The target is a prophage protein from Enterobacteriaceae.

Target sequence: MSQEITLQQAAERAHQIEVICALAEDYPGMMTDSESGAIIGLLKRLSGEVCVFLSDEQERRTLISNEKKCGGVHHVQ

Starting nanobody (the binder), numbered sequentially along its chain: QVQLQESGGGLVQPGGSLRLSCAASGDVGSIVLMGWYRQSPGKQRELVATILFNGATKHVYSVKGRFTISRENAKNAWYLQMNSLKPEDTGVYYCHALSLDAEDSWGQGTQVTVSS

The predicted pose of the binder on its target:
């Protein structure tokens, strides 16, 4: 079960993604298939957490904007 | 699950050296990225240096040439050699591991104080 992450944690995940990519890019040799798979899988999971955080934040801002435009009247359940 | 134990912090004069150690236990085979963060009073914690499971390392600009991260695979441990210490290096240093499933593990923190 994944838990909602904080803004600080999302920023840390984004930084971790950048660092992993930089380390992999600068590696002078060839990674094995197993090493490459582990890195790609980790990047997928980290970026997934960042994407969920950002999607949730966009939804929150959209809901706030719609409330302001509609004068706070809502009939959606 | 990965558990981390730090050691090696202390009080040191400017220009001095310290060596931090981090020993990992538990699901150590899942660790992809290892590293050190630090947190100065009143600031958020920040990355200091990191090492990928293949041995590649990265240090933040403020510590390049002074700090060196290394790993000892046989002991599931990594180290931070800190030379030419400055008062601005004062803070709590945390070892960190990032696993295949994107789960963070953090040590308890070890205090490093650089003062004359």
């Amino acid at each position: 079960m994944s838990q909602e992450i904080t803004l600080q944690q999302a920023a840390e995940r984004a930084h971790q993604i950048e660092v992993i990519c930089a380390l992999a890019e600068d590696y002078p040799g060839m990674m094995t298939d197993s090493e490459s798979g582990a890195i790609i899988g980790l990047l997928k999971r980290l970026s997934g957490e960042v994407c969920v955080f950002l999607s949730d934040e966009q939804e929150r801002r959209t809901l706030i904007s719609n409330e302001k435009k509609c004068g706070g009247v809502h009939h959606v359940q | 699950q990965v558990q981390l134990q730090e050691s090696g912090g202390g009080l040191v004069q400017p220009g001095g050296s310290l060596r931090l150690s981090c020993a990992a236990s538990g699901d150590v085979g899942s660790i992809v990225l290892m590293g050190w963060y630090r947190q100065s009073p009143g600031k958020q914690r920040e990355l200091v240096a990191t090492i990928l499971f293949n041995g590649a390392t990265k240090h933040v600009y403020s510590v390049k040439g002074r700090f060196t991260i290394s790993r000892e695979n046989a002991k599931n441990a990594w180290y931070l050699q800190m030379n030419s210490l400055k008062p601005e290096d004062t803070g709590v240093y945390y070892c960190h591991a990032l696993s295949l499933d994107a789960e963070d593990s953090w040590g308890q923190g070890t205090q490093v104080t650089v003062s004359s």

All structures and binding outcomes here were computed, and none was measured.

The first step made the substitution L52M in the binder's CDR2, where Leu52 rested against the target's Leu23. Predicted binding was essentially unchanged, so the starting design remained the incumbent, the best so far. Methionine kept that contact and also reached the target's Ile39, suggesting that this greasy patch tolerated either side chain.

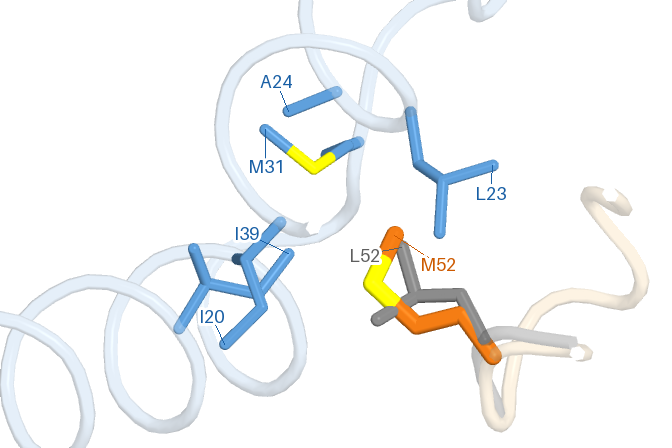
L52M beside the target's Leu23 and Ile39, with the old side chain gray, the new one orange and target residues blue. Throughout, dashed lines are the polar contacts of just the one model drawn; the text counts only contacts that most of the models share.

Next came L52I, A56V and S99T. Leu52 and Ala56 both lay against the target's Leu23, while Ser99 in CDR3 grazed its Leu42. The combination was predicted to weaken binding and was dropped. Those contacts survived, and Ile52 added the target's Ile39, so the contacts did not explain the loss.

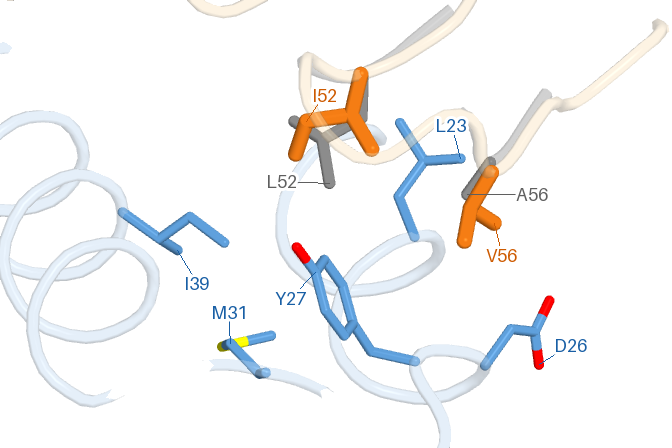
L52I and A56V near the target's Leu23, Tyr27 and Ile39.

A102W enlarged a CDR3 alanine that touched the target's Arg45 and Leu46 and made a backbone hydrogen bond to its Arg13. Predicted binding weakened, and alanine stayed. Tryptophan traded these contacts for a backbone hydrogen bond to the target's Arg45, while the binder's Leu100 lost its own bond to that arginine. The large ring probably disturbed the loop's fit.

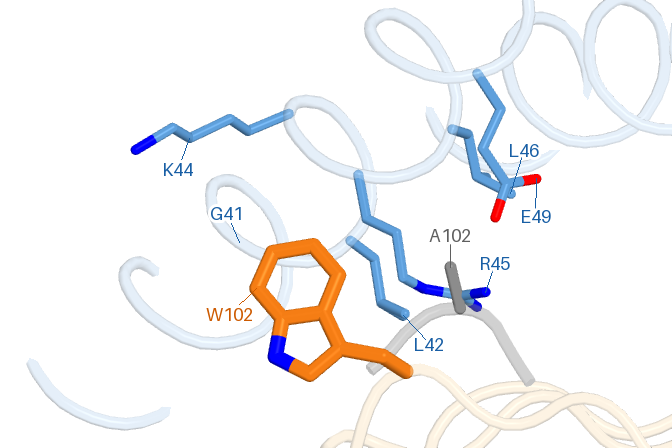
A102W near the target's Arg45 and Leu46.

L100E changed that CDR3 leucine, which touched the target's Ala38 besides bonding to Arg45 through the backbone. It was predicted to strengthen binding, giving a new incumbent. Glutamate kept both interactions, and the binder's framework Tyr37 gained a hydrogen bond to the target's Gln16. A negative charge may have suited the nearby arginine, although no salt bridge appeared.

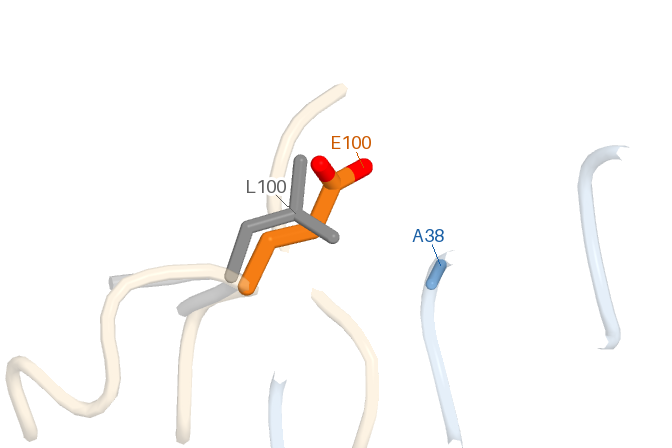
L100E beside the target's Ala38.

The following step combined L33D, N54D and D101P. Leu33 in CDR1 contacted the target's Ile20, Asn54 in CDR2 met its Tyr27, and Asp101 in CDR3 brushed its Arg45. Predicted binding weakened sharply, and the variant was discarded. It could not be placed reliably on the target. Burying a charge against Ile20 was a plausible cause, but the other substitutions could have contributed.

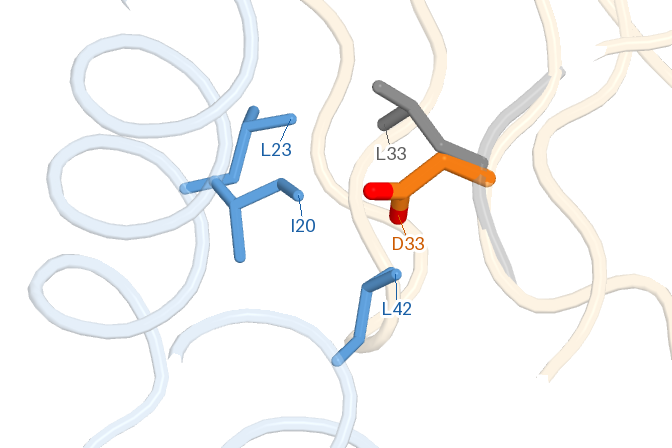
L33D overlaid on the incumbent's pose, near the target's Ile20, Leu23 and Leu42.

V32M, N54V, G55Y and D101E were tried together. Val32 in CDR1 touched the target's Leu42, Asn54 its Tyr27 and Asp101 only lightly its Arg45; Gly55 had no consistent partner. The prediction showed no real change in binding, and the incumbent stood. Met32 added the target's Ala38 and Ile39, Val54 met Glu35 and Ile39, and Tyr55 met Ser34 and Glu35. However, the binder's Phe53 lost its hold on this same helix, so gains and losses may have cancelled.

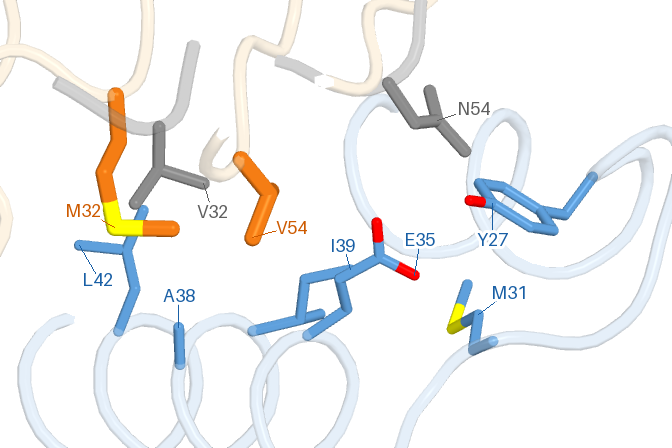
V32M and N54V near the target's Glu35, Ala38, Ile39 and Leu42.

Then came L33W, T50A and F53L. Leu33 touched the target's Ile20, Thr50 in CDR2 skimmed its Val19 and Leu23, and Phe53 covered its Glu35, Ala38 and Ile39. The trio was predicted to strengthen binding and became the incumbent. Trp33 spanned the target's Gln16, Val19 and Ile20, Ala50 made no steady contact, and Leu53 kept Glu35. Meanwhile, the binder's Val32 gained the target's Ala38 and Ile39, and Leu52 gained its Ile20. Trading bulk between positions may have improved the overall fit.

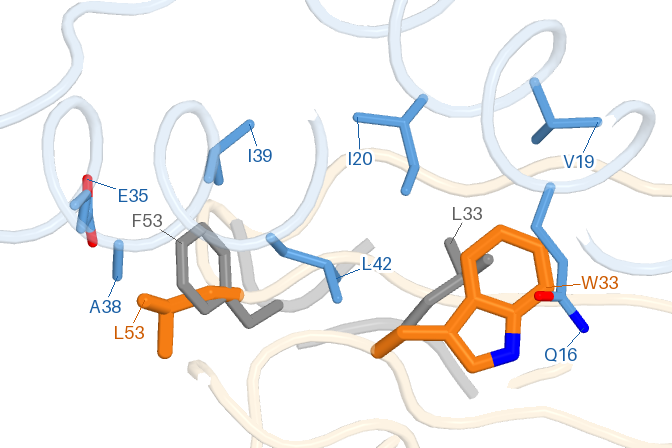
L33W and F53L near the target's Gln16, Val19, Ile20, Glu35 and Ile39.

V32W, L52Y, L53Y and D101W introduced aromatic rings. Val32 had contacted the target's Ala38, Ile39 and Leu42, and Leu52 its Ile20, Leu23 and Ile39. Leu53 had touched its Glu35, and Asp101 had grazed its Arg45. Binding was predicted to weaken greatly, so none was kept. No dependable model of the complex emerged, perhaps because so much bulk overcrowded the interface.

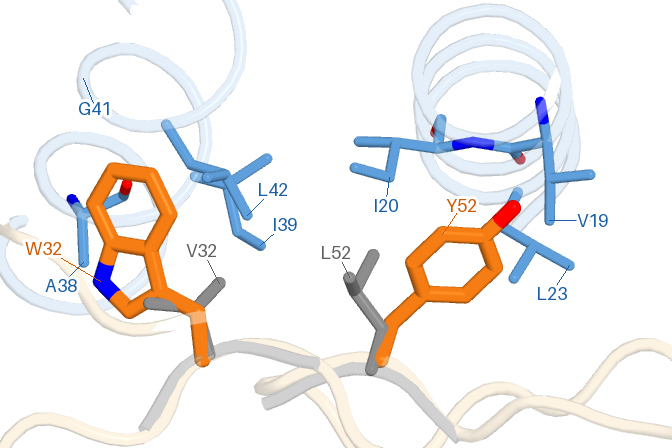
L52Y and V32W overlaid on the incumbent's pose, near the target's Ile20, Leu23, Ile39 and Leu42.

W33L, A50T and L53F restored starting residues, alongside E100S. Trp33 had spanned the target's Gln16, Val19 and Ile20, Ala50 had no partner, Leu53 met Glu35, and Glu100 engaged Ala38 and Arg45. This step weakened predicted binding and was set aside. Leu33 held only Ile20, and although Phe53 regained Ala38 and Ile39, the binder's Val32 and Leu52 lost their added contacts. Ser100 kept the backbone bond but lost Ala38. Thinner hydrophobic coverage was a likely reason.

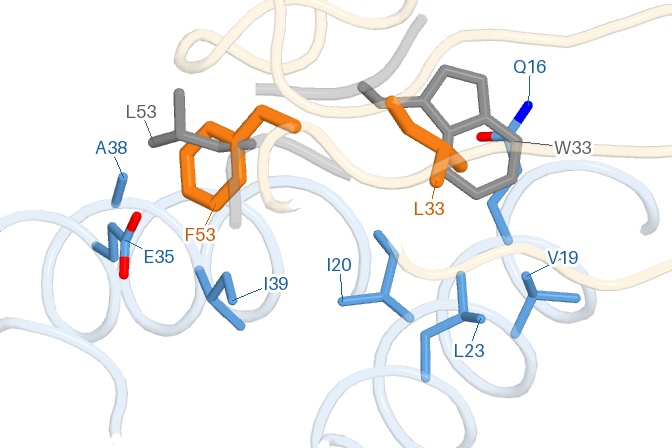
W33L and L53F near the target's Gln16, Val19, Ile20, Ala38 and Ile39.

Another step joined V32N, W33M, L53N and S99T. Val32 and Trp33 together covered the target's Gln16, Val19, Ile20, Ala38, Ile39 and Leu42, while Leu53 met its Glu35 and Ser99 brushed its Leu42. Predicted binding fell steeply, leaving the incumbent in place. The variant's position on the target was uncertain. Polar asparagines and the loss of a broad ring probably suited this largely nonpolar surface poorly.

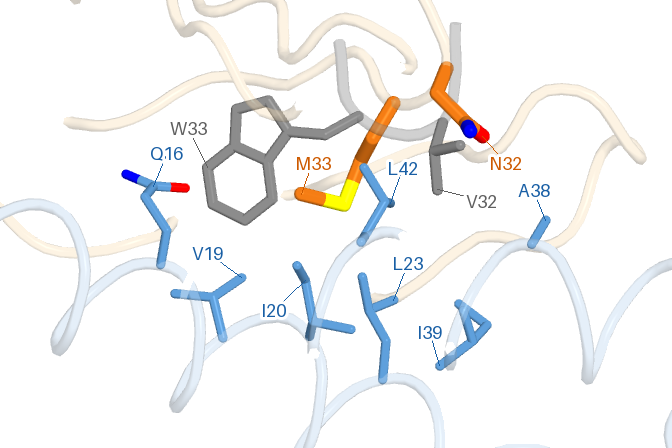
W33M and V32N near the target's Val19, Ile20, Ile39 and Leu42.

L53H, T57I, L98Q and D104R followed. In CDR2, Leu53 touched the target's Glu35 and Thr57 grazed its Leu23. In CDR3, Leu98 lay against its Gln16, Leu42 and Leu46, and Asp104 formed a salt bridge with its Arg13. The set was predicted to weaken binding severely and was rejected. The binder shifted, His53 lost contact and Ile57 only skimmed the surface. Gln98 hydrogen-bonded to the target's Gln16 but lost Leu46, and Arg104 touched Gln16 with the salt bridge gone. Reversing that charge and making a hydrophobic contact polar may both have hurt.

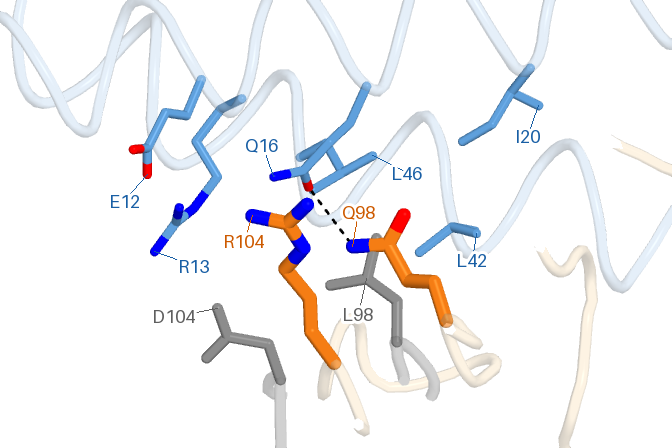
L98Q and D104R near the target's Arg13, Gln16, Leu42 and Leu46.

H96S shortened a CDR3 histidine that only brushed the target's Gln16. Weaker binding was predicted, and histidine was retained. Serine made no steady contact. The binder's Ser99 and Asp104 gained polar links to the target's Arg45, but Glu100 lost the target's Ala38, and Ala102 lost its packing against Arg45 and Leu46. His96 may therefore have supported the loop's shape.

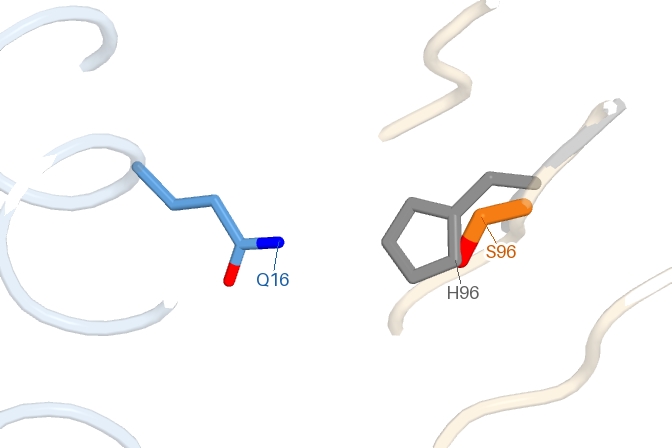
H96S beside the target's Gln16.

The next substitutions were W33F, A56I, T57E and K58N. Trp33 covered the target's Gln16, Val19 and Ile20. In CDR2, Ala56 touched its Leu23 and Tyr27, Thr57 grazed Leu23, and Lys58 met Val19 and Leu23. Together they were predicted to strengthen binding, and all entered the incumbent. Phe33 preserved tryptophan's contacts, while Asn58 made none consistently. Ile56 reached the target's Tyr27 and Pro28, and Glu57 also met Pro28. The binder's Leu52 gained the target's Ala24, and Leu53 gained its Tyr27 and Ile39. Closer packing around the target's loop probably helped, though no substitution was isolated.

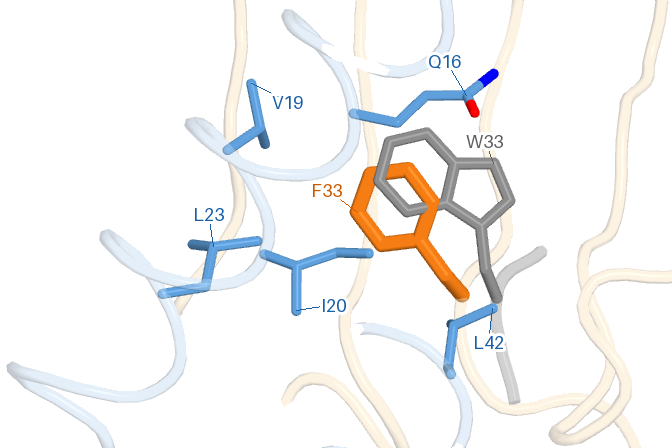
W33F near the target's Gln16, Val19 and Ile20.

L53V trimmed a leucine that now sat among the target's Tyr27, Met31, Glu35 and Ile39. It was predicted to weaken binding and was not adopted. Valine held none of these partners. The binder's Leu52 also lost the target's Ile39, and Ile56 and Glu57 lost its Pro28. Valine was probably too short to anchor CDR2 here.

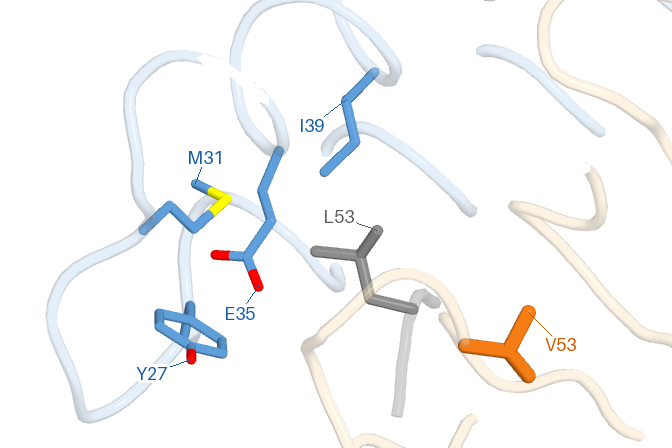
L53V near the target's Tyr27, Met31, Glu35 and Ile39.

L52F, L53D, D101A and D104Q were then combined. Leu52 contacted the target's Ile20, Leu23, Ala24 and Ile39, and Leu53 its Tyr27, Met31, Glu35 and Ile39. Asp101 brushed its Arg45, and Asp104 paired with its Arg13. Much weaker binding was predicted, and the incumbent held. Phe52 kept only Ile39, Asp53 lost contact, and Ala101 still grazed Arg45. Gln104 touched Arg13 and hydrogen-bonded to Gln16, but gave up the salt bridge. Lost hydrophobic packing and an acid placed near the target's Glu35 were plausible costs.

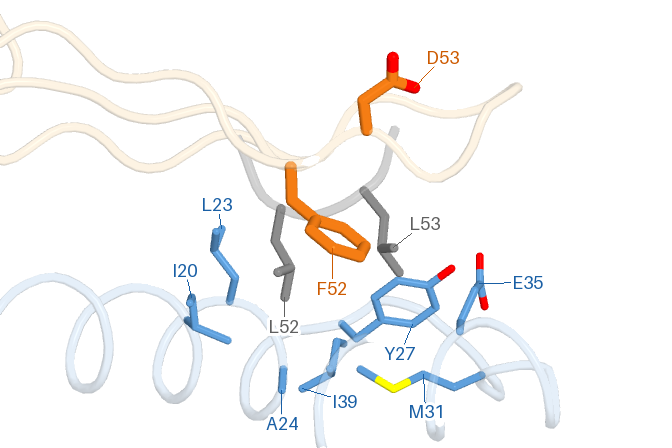
L52F and L53D near the target's Ile20, Leu23, Tyr27, Glu35 and Ile39.

F33Y, I56S and E100L altered a residue in each CDR. Phe33 covered the target's Gln16, Val19 and Ile20, Ile56 its Tyr27 and Pro28, and Glu100 engaged its Ala38 and Arg45. The step was predicted to weaken binding substantially and was dropped. Tyr33 lost Val19, Ser56 merely grazed Glu35, and Leu100 kept glutamate's contacts. CDR2 probably loosened, since the binder's Leu52 and Leu53 also shed contacts, and the earlier benefit of Glu100 was presumably undone.

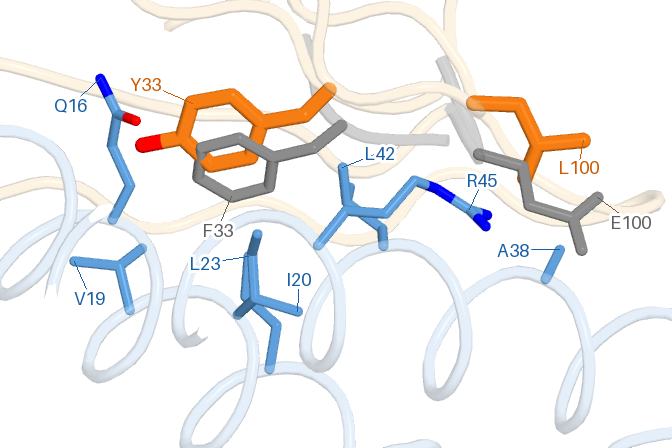
F33Y and E100L near the target's Val19, Ile20, Ala38 and Arg45.

The best design overall carried L33F, T50A, F53L, A56I, T57E, K58N and L100E. It was predicted to bind far more strongly than the start, with a confidently modelled interface.

Final sequence: QVQLQESGGGLVQPGGSLRLSCAASGDVGSIVFMGWYRQSPGKQRELVAAILLNGIENHVYSVKGRFTISRENAKNAWYLQMNSLKPEDTGVYYCHALSEDAEDSWGQGTQVTVSS

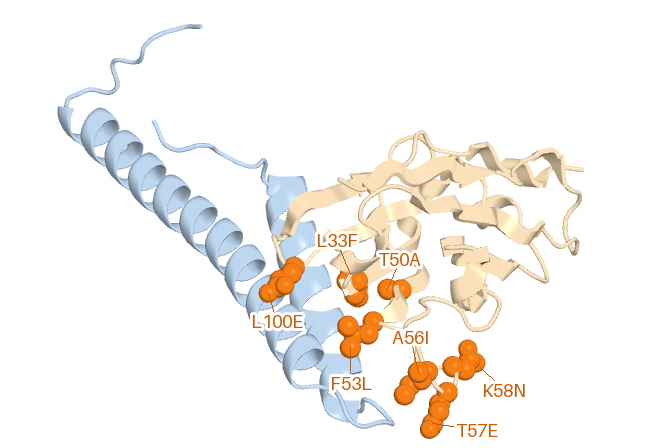
The final complex, with the target pale blue, the binder pale orange and side chains that differ from the start as orange spheres.

The predictions favored a binder that covered the target's hydrophobic helical surface with well-fitted side chains. That meant phenylalanine or tryptophan at binder position 33 over the target's Val19 and Ile20, Val32 and Leu98 against its Leu42, and leucine or a similar flexible residue at 52 against its Leu23. Leu53 and Ile56 extended the coverage to the target's Tyr27 loop. In CDR3, the predictions favored Glu100 and a small Ala102 near the target's Arg45, Asp104 paired with its Arg13, and His96 left intact.

The clearest things to avoid, each tested alone, were tryptophan at 102, valine at 53 and serine at 96. Polar residues at the hydrophobic positions, several added rings at once and loss of the acid at 104 also accompanied weaker predicted binding, though only in combinations that left their separate costs uncertain.